Binder mutations against an N-acetyltransferase domain-containing protein

The target is an N-acetyltransferase domain-containing protein.

Target sequence: MLHERLLQEYDIPHLKRIDRREVIHELYRLQDGHLLCYPQHEVVTGWPPGEAEQDARLLLACHRRGGWLYGAFDEERLVAAAVVDCLVIHNAGLHLRQLKFLHVSHDYRGRGLGQRLFGLAAEQARRLGGEGLYVSATPSRHTVDFYRRLGCELLLAPDPELYRLEPEDIHLYLRLA

Starting minibinder: MSLYRRFFSTLKYEQRRQLRRYARMLRESGGSEEVIERIRQFLRDLGASEEEIDELMEEILAAL

The predicted pose of the binder on its target:
């Protein structure tokens, strides 16, 4: 049985324990306003070496400015997390909050946990006064289809800073009712 | 075409993403030797020769 709670600063170093293993079979790319899907087989074996400290610093800064960090635990093991930033991104005529992090450990996928955490993140964006969520999604078919199935739409003019950081991501948004 | 552009075009998505992140780490650290060695090892694991690695690192550092 999973236990869910807000994360504290001492939880942030444990986010790397979330097992992000994945087999990519297809990728999307944006071309002339359309998503094109193409085959590319690639195995993601874990978190990139040496990036845990940089990611932890960015998430710690997010937490300290009032961001929402939420986790699911199997006993004391962090197995999934979602992060919503409190900073406003203006795009698509909306005041958006970024979903900075959404990961579910490999063995805990397929149980609706990702959809549940996304829903809680959307509620948090609304509580922050946001009109939507901004998602910079890795371009795997699985990931992009997940967000689109949950109602996210393609951003044709992504945030310039986020685009420079991840030019191959598919930038999406969710409009909140 | 530079060696960097040719090399980058041969990579798969996760390898390209990782190299972009390493370049950011290098810039943020002001050219840290620790980060340089991590990038060199990453390039070695991808099969680059020491000569290729030297040339790639020169281009990466020049772009800081």

All structures, and all judgments of whether binding rises, falls or holds, are computed rather than measured.

The first variant changes binder lysine 12 to tryptophan. This loop lysine lies against target Gln40 and Glu42 and hydrogen bonds to the His41 backbone. Our model estimates that the mutation diminishes binding, so the starting design remains the baseline. Trp12 touches only Glu42, and binder Tyr13 loses its backbone hydrogen bond to Gln40. A bulky ring probably suits this polar strand less well than a flexible, charged chain.

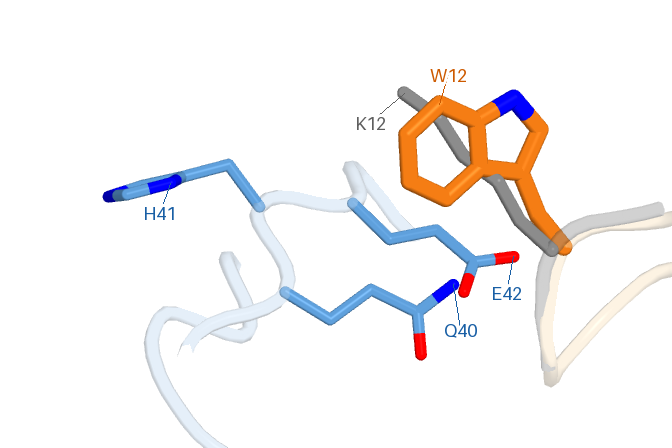
Lysine 12 to tryptophan near target Gln40, His41 and Glu42, with the old side chain in gray, the new one in orange and target residues in blue. The close-ups each come from a single predicted structure, whose polar contacts are dashed; the description keeps to bonds found in a majority of the models.

Next is glutamine 18 to aspartate, in the binder's second helix, where the glutamine rests against target Pro48. Predicted binding after the mutation: about the same, and the baseline stays. Asp18 touches target Pro49 instead. The bond from binder Tyr13 to Gln40 and the salt bridge from binder Arg20 to Glu166 both disappear, so the contacts do not explain the even result.

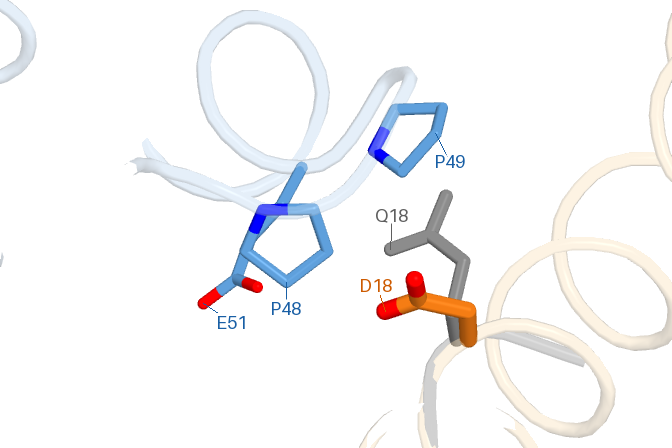
Glutamine 18 to aspartate, with target Pro48, Pro49 and Glu51.

Glutamate 14 to serine alters a binder residue that sits against target Glu42 and Val44 and makes a backbone hydrogen bond to Glu42. With this mutation, binding is predicted to be better, and the variant becomes the baseline. Ser14 keeps the backbone bond and adds another hydrogen bond to Glu42. Replacing a negative charge beside a target carboxylate with a small hydrogen bond donor plausibly outweighs the salt bridges lost from binder Arg21 to Asp55 and from binder Arg24 to Glu166.

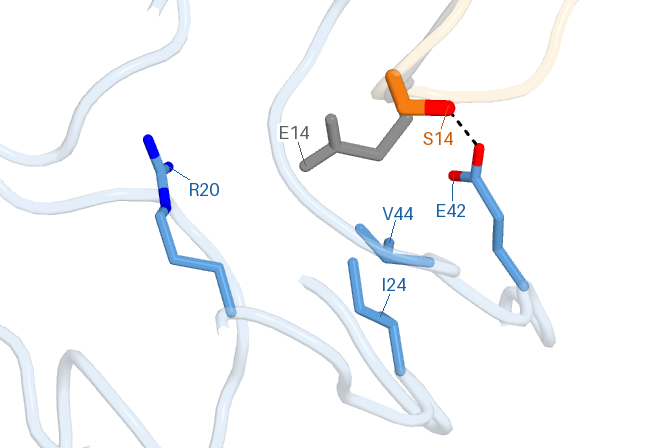
Glutamate 14 to serine, with target Arg20, Ile24, Glu42 and Val44.

On the Ser14 baseline, binder arginine 21 is changed to glutamate. The arginine lies along target Glu51, forms a salt bridge with it and hydrogen bonds to Gln54. The model estimates that binding falls, and the mutation is dropped. Glu21 only grazes Gln54, and binder Arg17 no longer leans on Glu166. The likely cause is the loss of a long, positive side chain that complements this acidic part of the target.

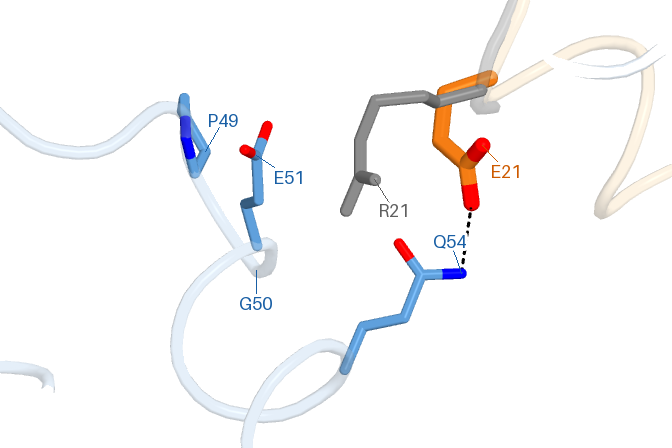
Arginine 21 to glutamate, with target Pro49, Gly50, Glu51 and Gln54.

Arginine 24 to tryptophan replaces a binder residue that touches target Leu165 and hydrogen bonds to its backbone. Computed binding after the mutation: improved, so Trp24 joins Ser14 in the baseline. The indole spans target Gln54, Leu58 and Leu165, and covering the leucines with a broad nonpolar ring probably accounts for much of the gain. Nearby, binder Arg21 picks up salt bridges to Asp55 and Glu166, and Met25 settles against Gly50. Binder Arg17 gives up Glu166, and Lys12 loses its bond to His41.

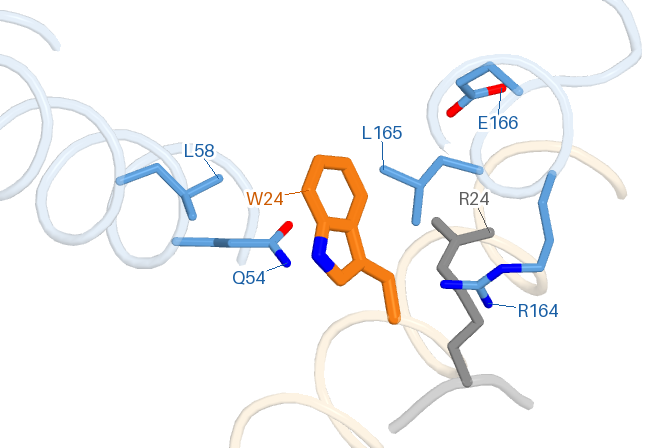
Arginine 24 to tryptophan, with target Gln54, Leu58, Arg164, Leu165 and Glu166.

Glutamine 18 to aspartate is now made on the Ser14 and Trp24 baseline, where the binder glutamine touches target Pro49 and hydrogen bonds to its backbone. In this setting, binding is expected to be poorer, and Gln18 stays. Asp18 still meets Pro49 but cannot donate the hydrogen bond. Binder Arg17 also loses its salt bridge to Glu51, Arg21 loses its bridge to Asp55, and Trp24 leaves Leu58. The same mutation was neutral earlier, perhaps because the glutamine had no such bond to lose.

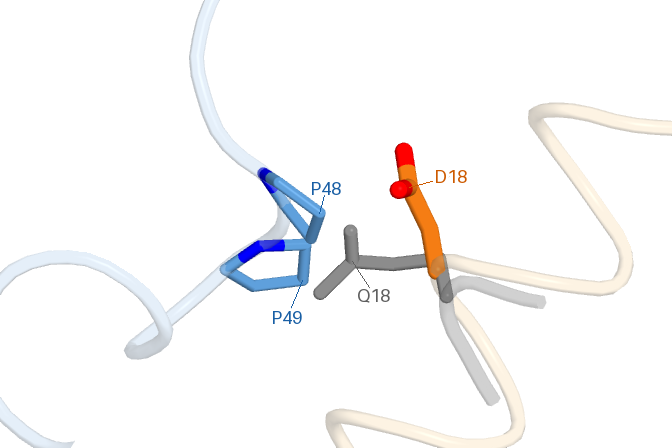
Glutamine 18 to aspartate, with target Pro48 and Pro49.

The next variant takes binder arginine 21 to asparagine. In the present baseline, the arginine forms salt bridges with target Glu51, Asp55 and Glu166 and hydrogen bonds to Gln54. Our model estimates that this sharply diminishes binding, so Arg21 is retained. Asn21 manages only a hydrogen bond to Glu51, while binder Arg20 loses Glu166 and Trp24 loses Leu58. A short, neutral amide apparently lacks both the reach and the charge to link these acidic residues.

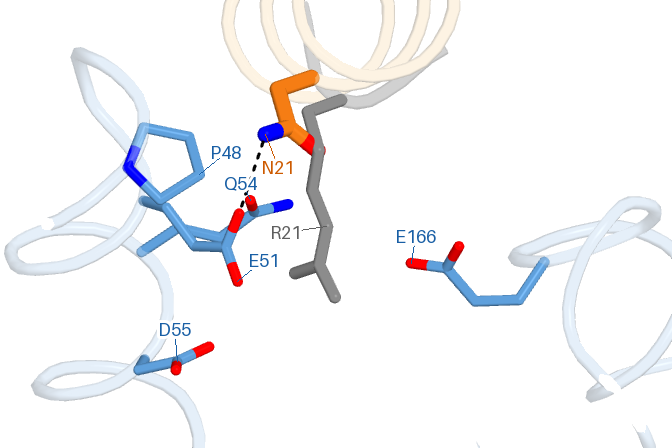
Arginine 21 to asparagine, with target Pro48, Glu51, Gln54, Asp55 and Glu166.

Tyrosine 22 to phenylalanine removes the hydroxyl from a binder residue that just brushes target Pro49. Predicted binding after the mutation: essentially unchanged, and the baseline keeps its tyrosine. Phe22 makes the same faint contact. The position lies at the margin of the interface, where the hydroxyl seems to contribute little.

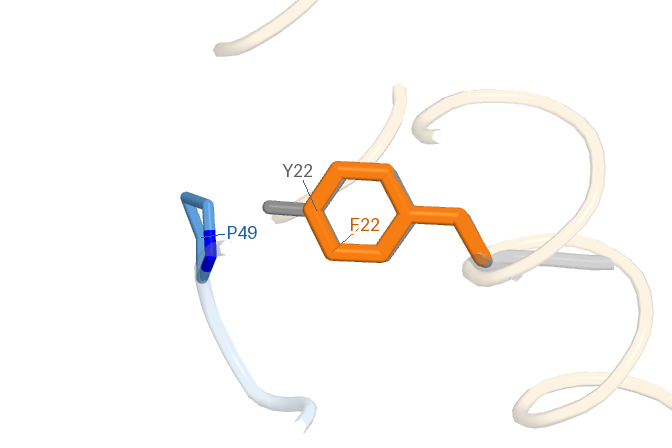
Tyrosine 22 to phenylalanine, with target Pro49.

Methionine 25 to alanine shortens a binder side chain that lies across target Gly50 and Gln54. If this mutation is made, binding is predicted to be poorer, so it is not carried forward. Ala25 hardly reaches Gln54. Binder Gln18 also eases away from Pro49, and Glu28 loses its hydrogen bond to Gln54. Glycine leaves the target backbone exposed, and methionine probably covers that surface in a way a methyl group cannot.

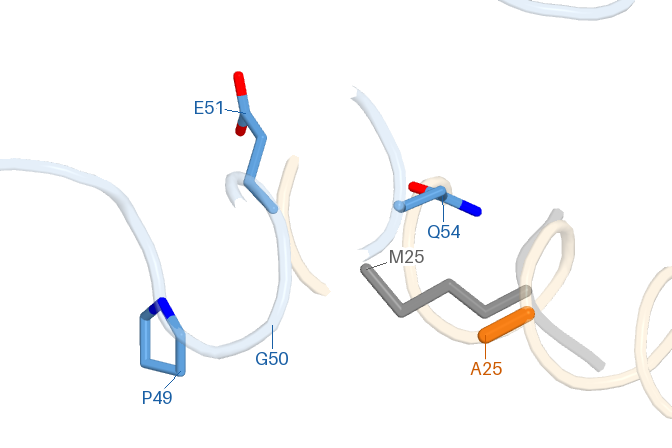
Methionine 25 to alanine, with target Pro49, Gly50, Glu51 and Gln54.

Binder arginine 17 is then changed to lysine. The arginine forms a salt bridge with target Glu51 and sits close to the like charge of the target's Arg20. The model estimates a large loss of binding, and the baseline stands. Lys17 pairs with target Glu166 instead of Glu51, and binder Gln18 gains contact with Pro48. Positive charge alone is evidently not enough. The shape and hydrogen bonding of the guanidinium group may matter, though the contacts do not explain so large a drop.

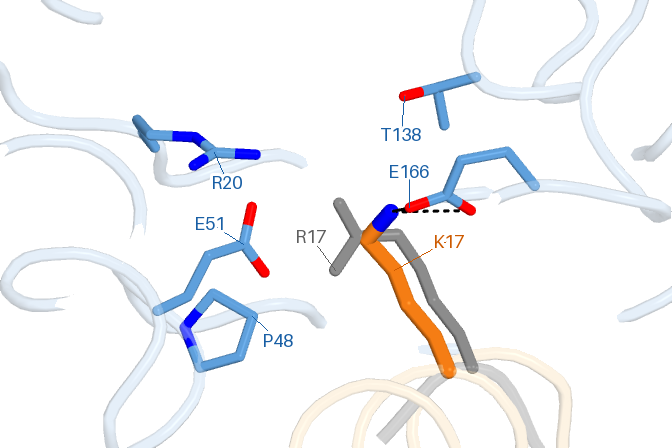
Arginine 17 to lysine, with target Arg20, Pro48, Glu51, Thr138 and Glu166.

Arginine 20 to asparagine concerns the binder's own Arg20, which forms salt bridges with target Glu166 and Glu168 and rests on Pro167 and Glu168. Computed binding after the mutation: greatly reduced, and the variant is set aside. Asn20 retains only the Pro167 contact. Binder Arg17 picks up Glu166, but Gln18, Met25 and Glu28 lose contacts with target Pro49, Gly50 and Gln54, respectively. This acidic target loop appears to need a long, positive partner.

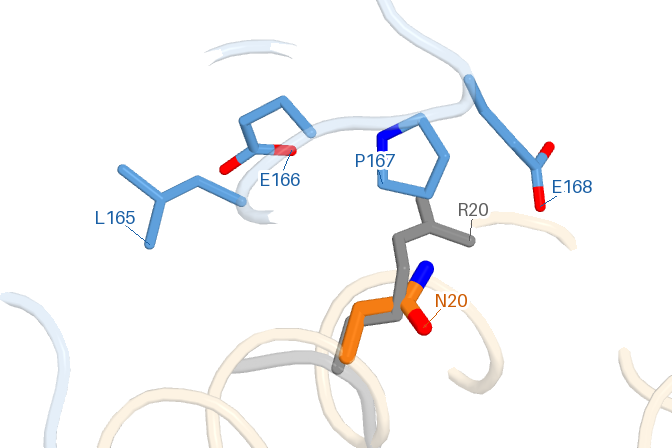
Arginine 20 to asparagine, with target Leu165, Glu166, Pro167 and Glu168.

Arginine 20 to proline replaces the same binder residue, the partner of target Glu166, Pro167 and Glu168. With this mutation, binding is expected to be far poorer, and the arginine stays. Pro20 touches only Pro167. Binder Gln18 moves from Pro49 to Glu51, and Met25 leaves Gly50. Besides forfeiting the salt bridges, proline has no backbone amide hydrogen and may distort the helix that carries the interface.

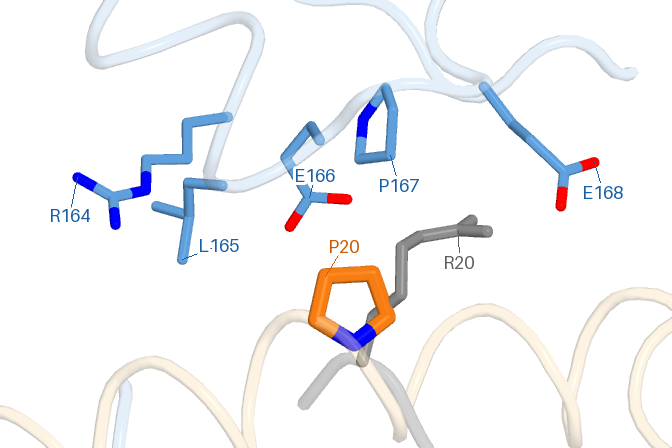
Arginine 20 to proline, with target Arg164, Leu165, Glu166, Pro167 and Glu168.

Tryptophan 24 to histidine changes the binder ring that covers target Gln54, Leu58 and Leu165. Our model estimates that this diminishes binding, so Trp24 remains. His24 reaches only Leu165, and binder Gln18, Met25 and Glu28 each lose a target contact. The smaller, more polar imidazole probably cannot span the distance between the leucines.

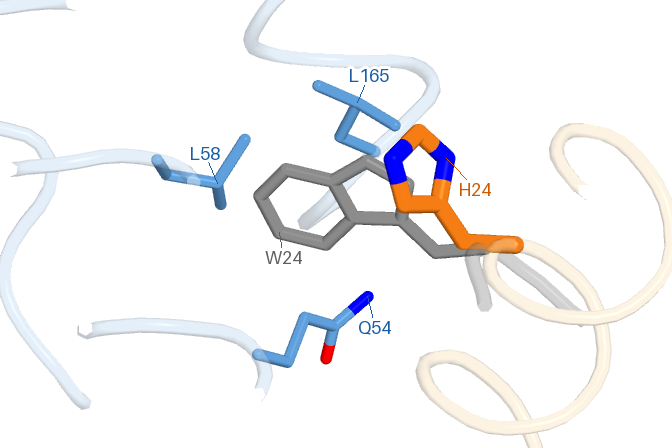
Tryptophan 24 to histidine, with target Gln54, Leu58 and Leu165.

Another variant changes binder arginine 17 to tyrosine, at the position that pairs with target Glu51 beside the target's Arg20. Predicted binding after the mutation: much reduced, leaving the baseline as it is. Tyr17 lies against Pro48 and Glu51 and hydrogen bonds to Glu51, while binder Met25 and Glu28 lose their hold on Gln54. Removing the like-charge pairing brings no net benefit. Lysine and tyrosine both give up the salt bridge to Glu51, which suggests that this particular pairing matters.

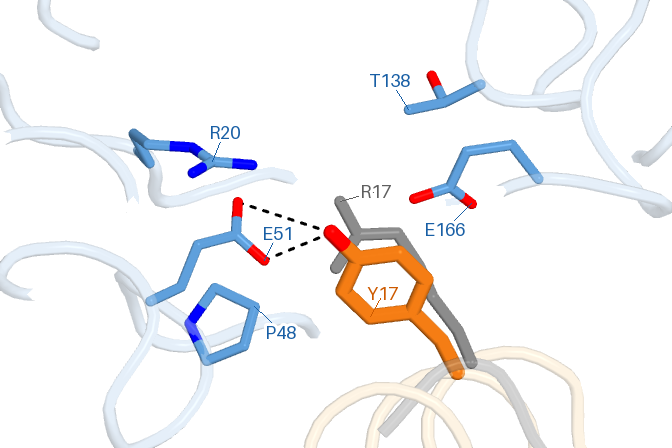
Arginine 17 to tyrosine, with target Arg20, Pro48, Glu51, Thr138 and Glu166.

Tryptophan 24 to tyrosine puts a different aromatic residue at the binder position facing target Gln54, Leu58 and Leu165. If this mutation is made, modelled binding is poorer, and the tryptophan is kept. Tyr24 contacts only Leu165, and binder Met25 comes away from Gly50 and Gln54. As with histidine, an aromatic ring alone does not suffice, and the breadth of the indole is the likely difference.

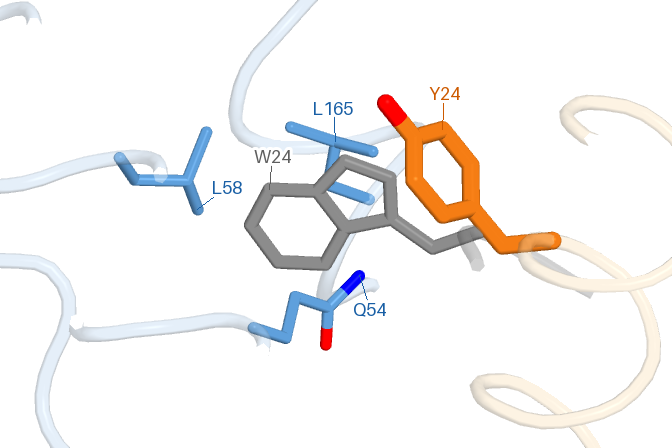
Tryptophan 24 to tyrosine, with target Gln54, Leu58 and Leu165.

Binder arginine 20 to leucine places a nonpolar side chain where the arginine bridges target Glu166 and Glu168 and touches Pro167. The model estimates that binding falls, so the baseline is unchanged. Leu20 keeps the Pro167 contact, and binder Arg17 pairs with Glu166, as it does in the asparagine and proline variants. All these replacements lose the arginine's salt bridges. Leucine costs less than the others, possibly because it favors a helix and leaves neighboring contacts intact.

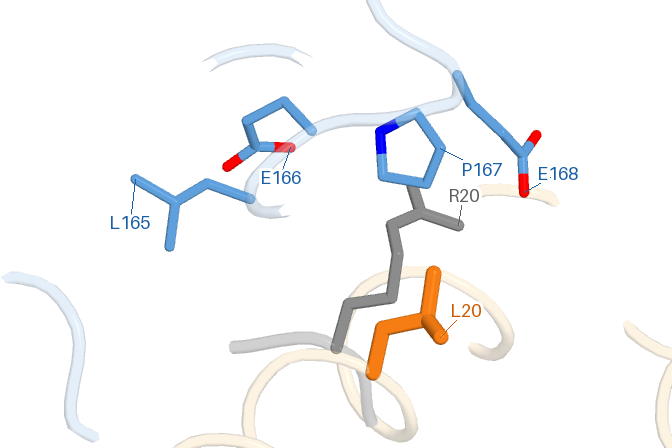
Arginine 20 to leucine, with target Leu165, Glu166, Pro167 and Glu168.

The best design overall carries glutamate 14 to serine and arginine 24 to tryptophan. It is predicted to bind far better than the starting design, and its interface is modelled with confidence.

Final sequence: MSLYRRFFSTLKYSQRRQLRRYAWMLRESGGSEEVIERIRQFLRDLGASEEEIDELMEEILAAL

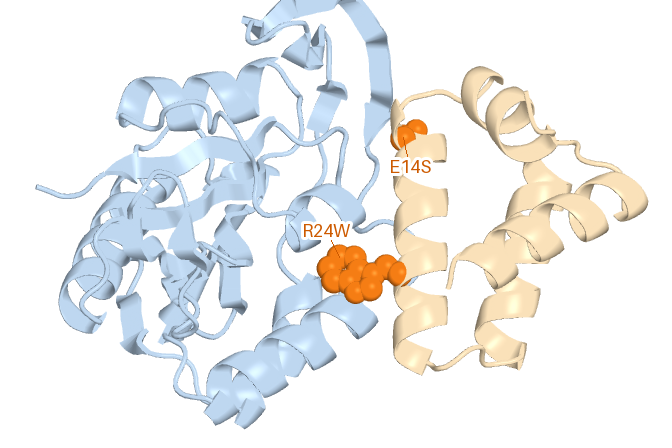
The whole final complex, with the target in pale blue, the binder in pale orange and the side chains that differ from the start as orange spheres.

Against this target, the predictions favor a helix that presents arginines to an acidic surface. Binder Arg17 pairs with target Glu51, Arg20 with Glu166 and Glu168, and Arg21 with Glu51, Asp55 and Glu166. Binder Tyr13, against target Leu27, Pro139 and Glu168, and Arg16, paired with Glu168, also contribute contacts but were not varied.

Around the arginines, the predictions favor a small hydrogen bond donor at binder position 14 facing target Glu42, and glutamine at 18 bonding to the Pro49 backbone. They also favor tryptophan at 24 across target Leu58 and Leu165, and a long nonpolar side chain at 25 over Gly50 and Gln54. Position 22 tolerates either tyrosine or phenylalanine.

The computed results argue against acidic residues at binder positions 14 and 21, and at 18 once Ser14 and Trp24 are in place. They also argue against tryptophan at 12, smaller side chains at 24 or 25, and replacing the arginines at 17, 20 or 21, even with lysine in the case of Arg17.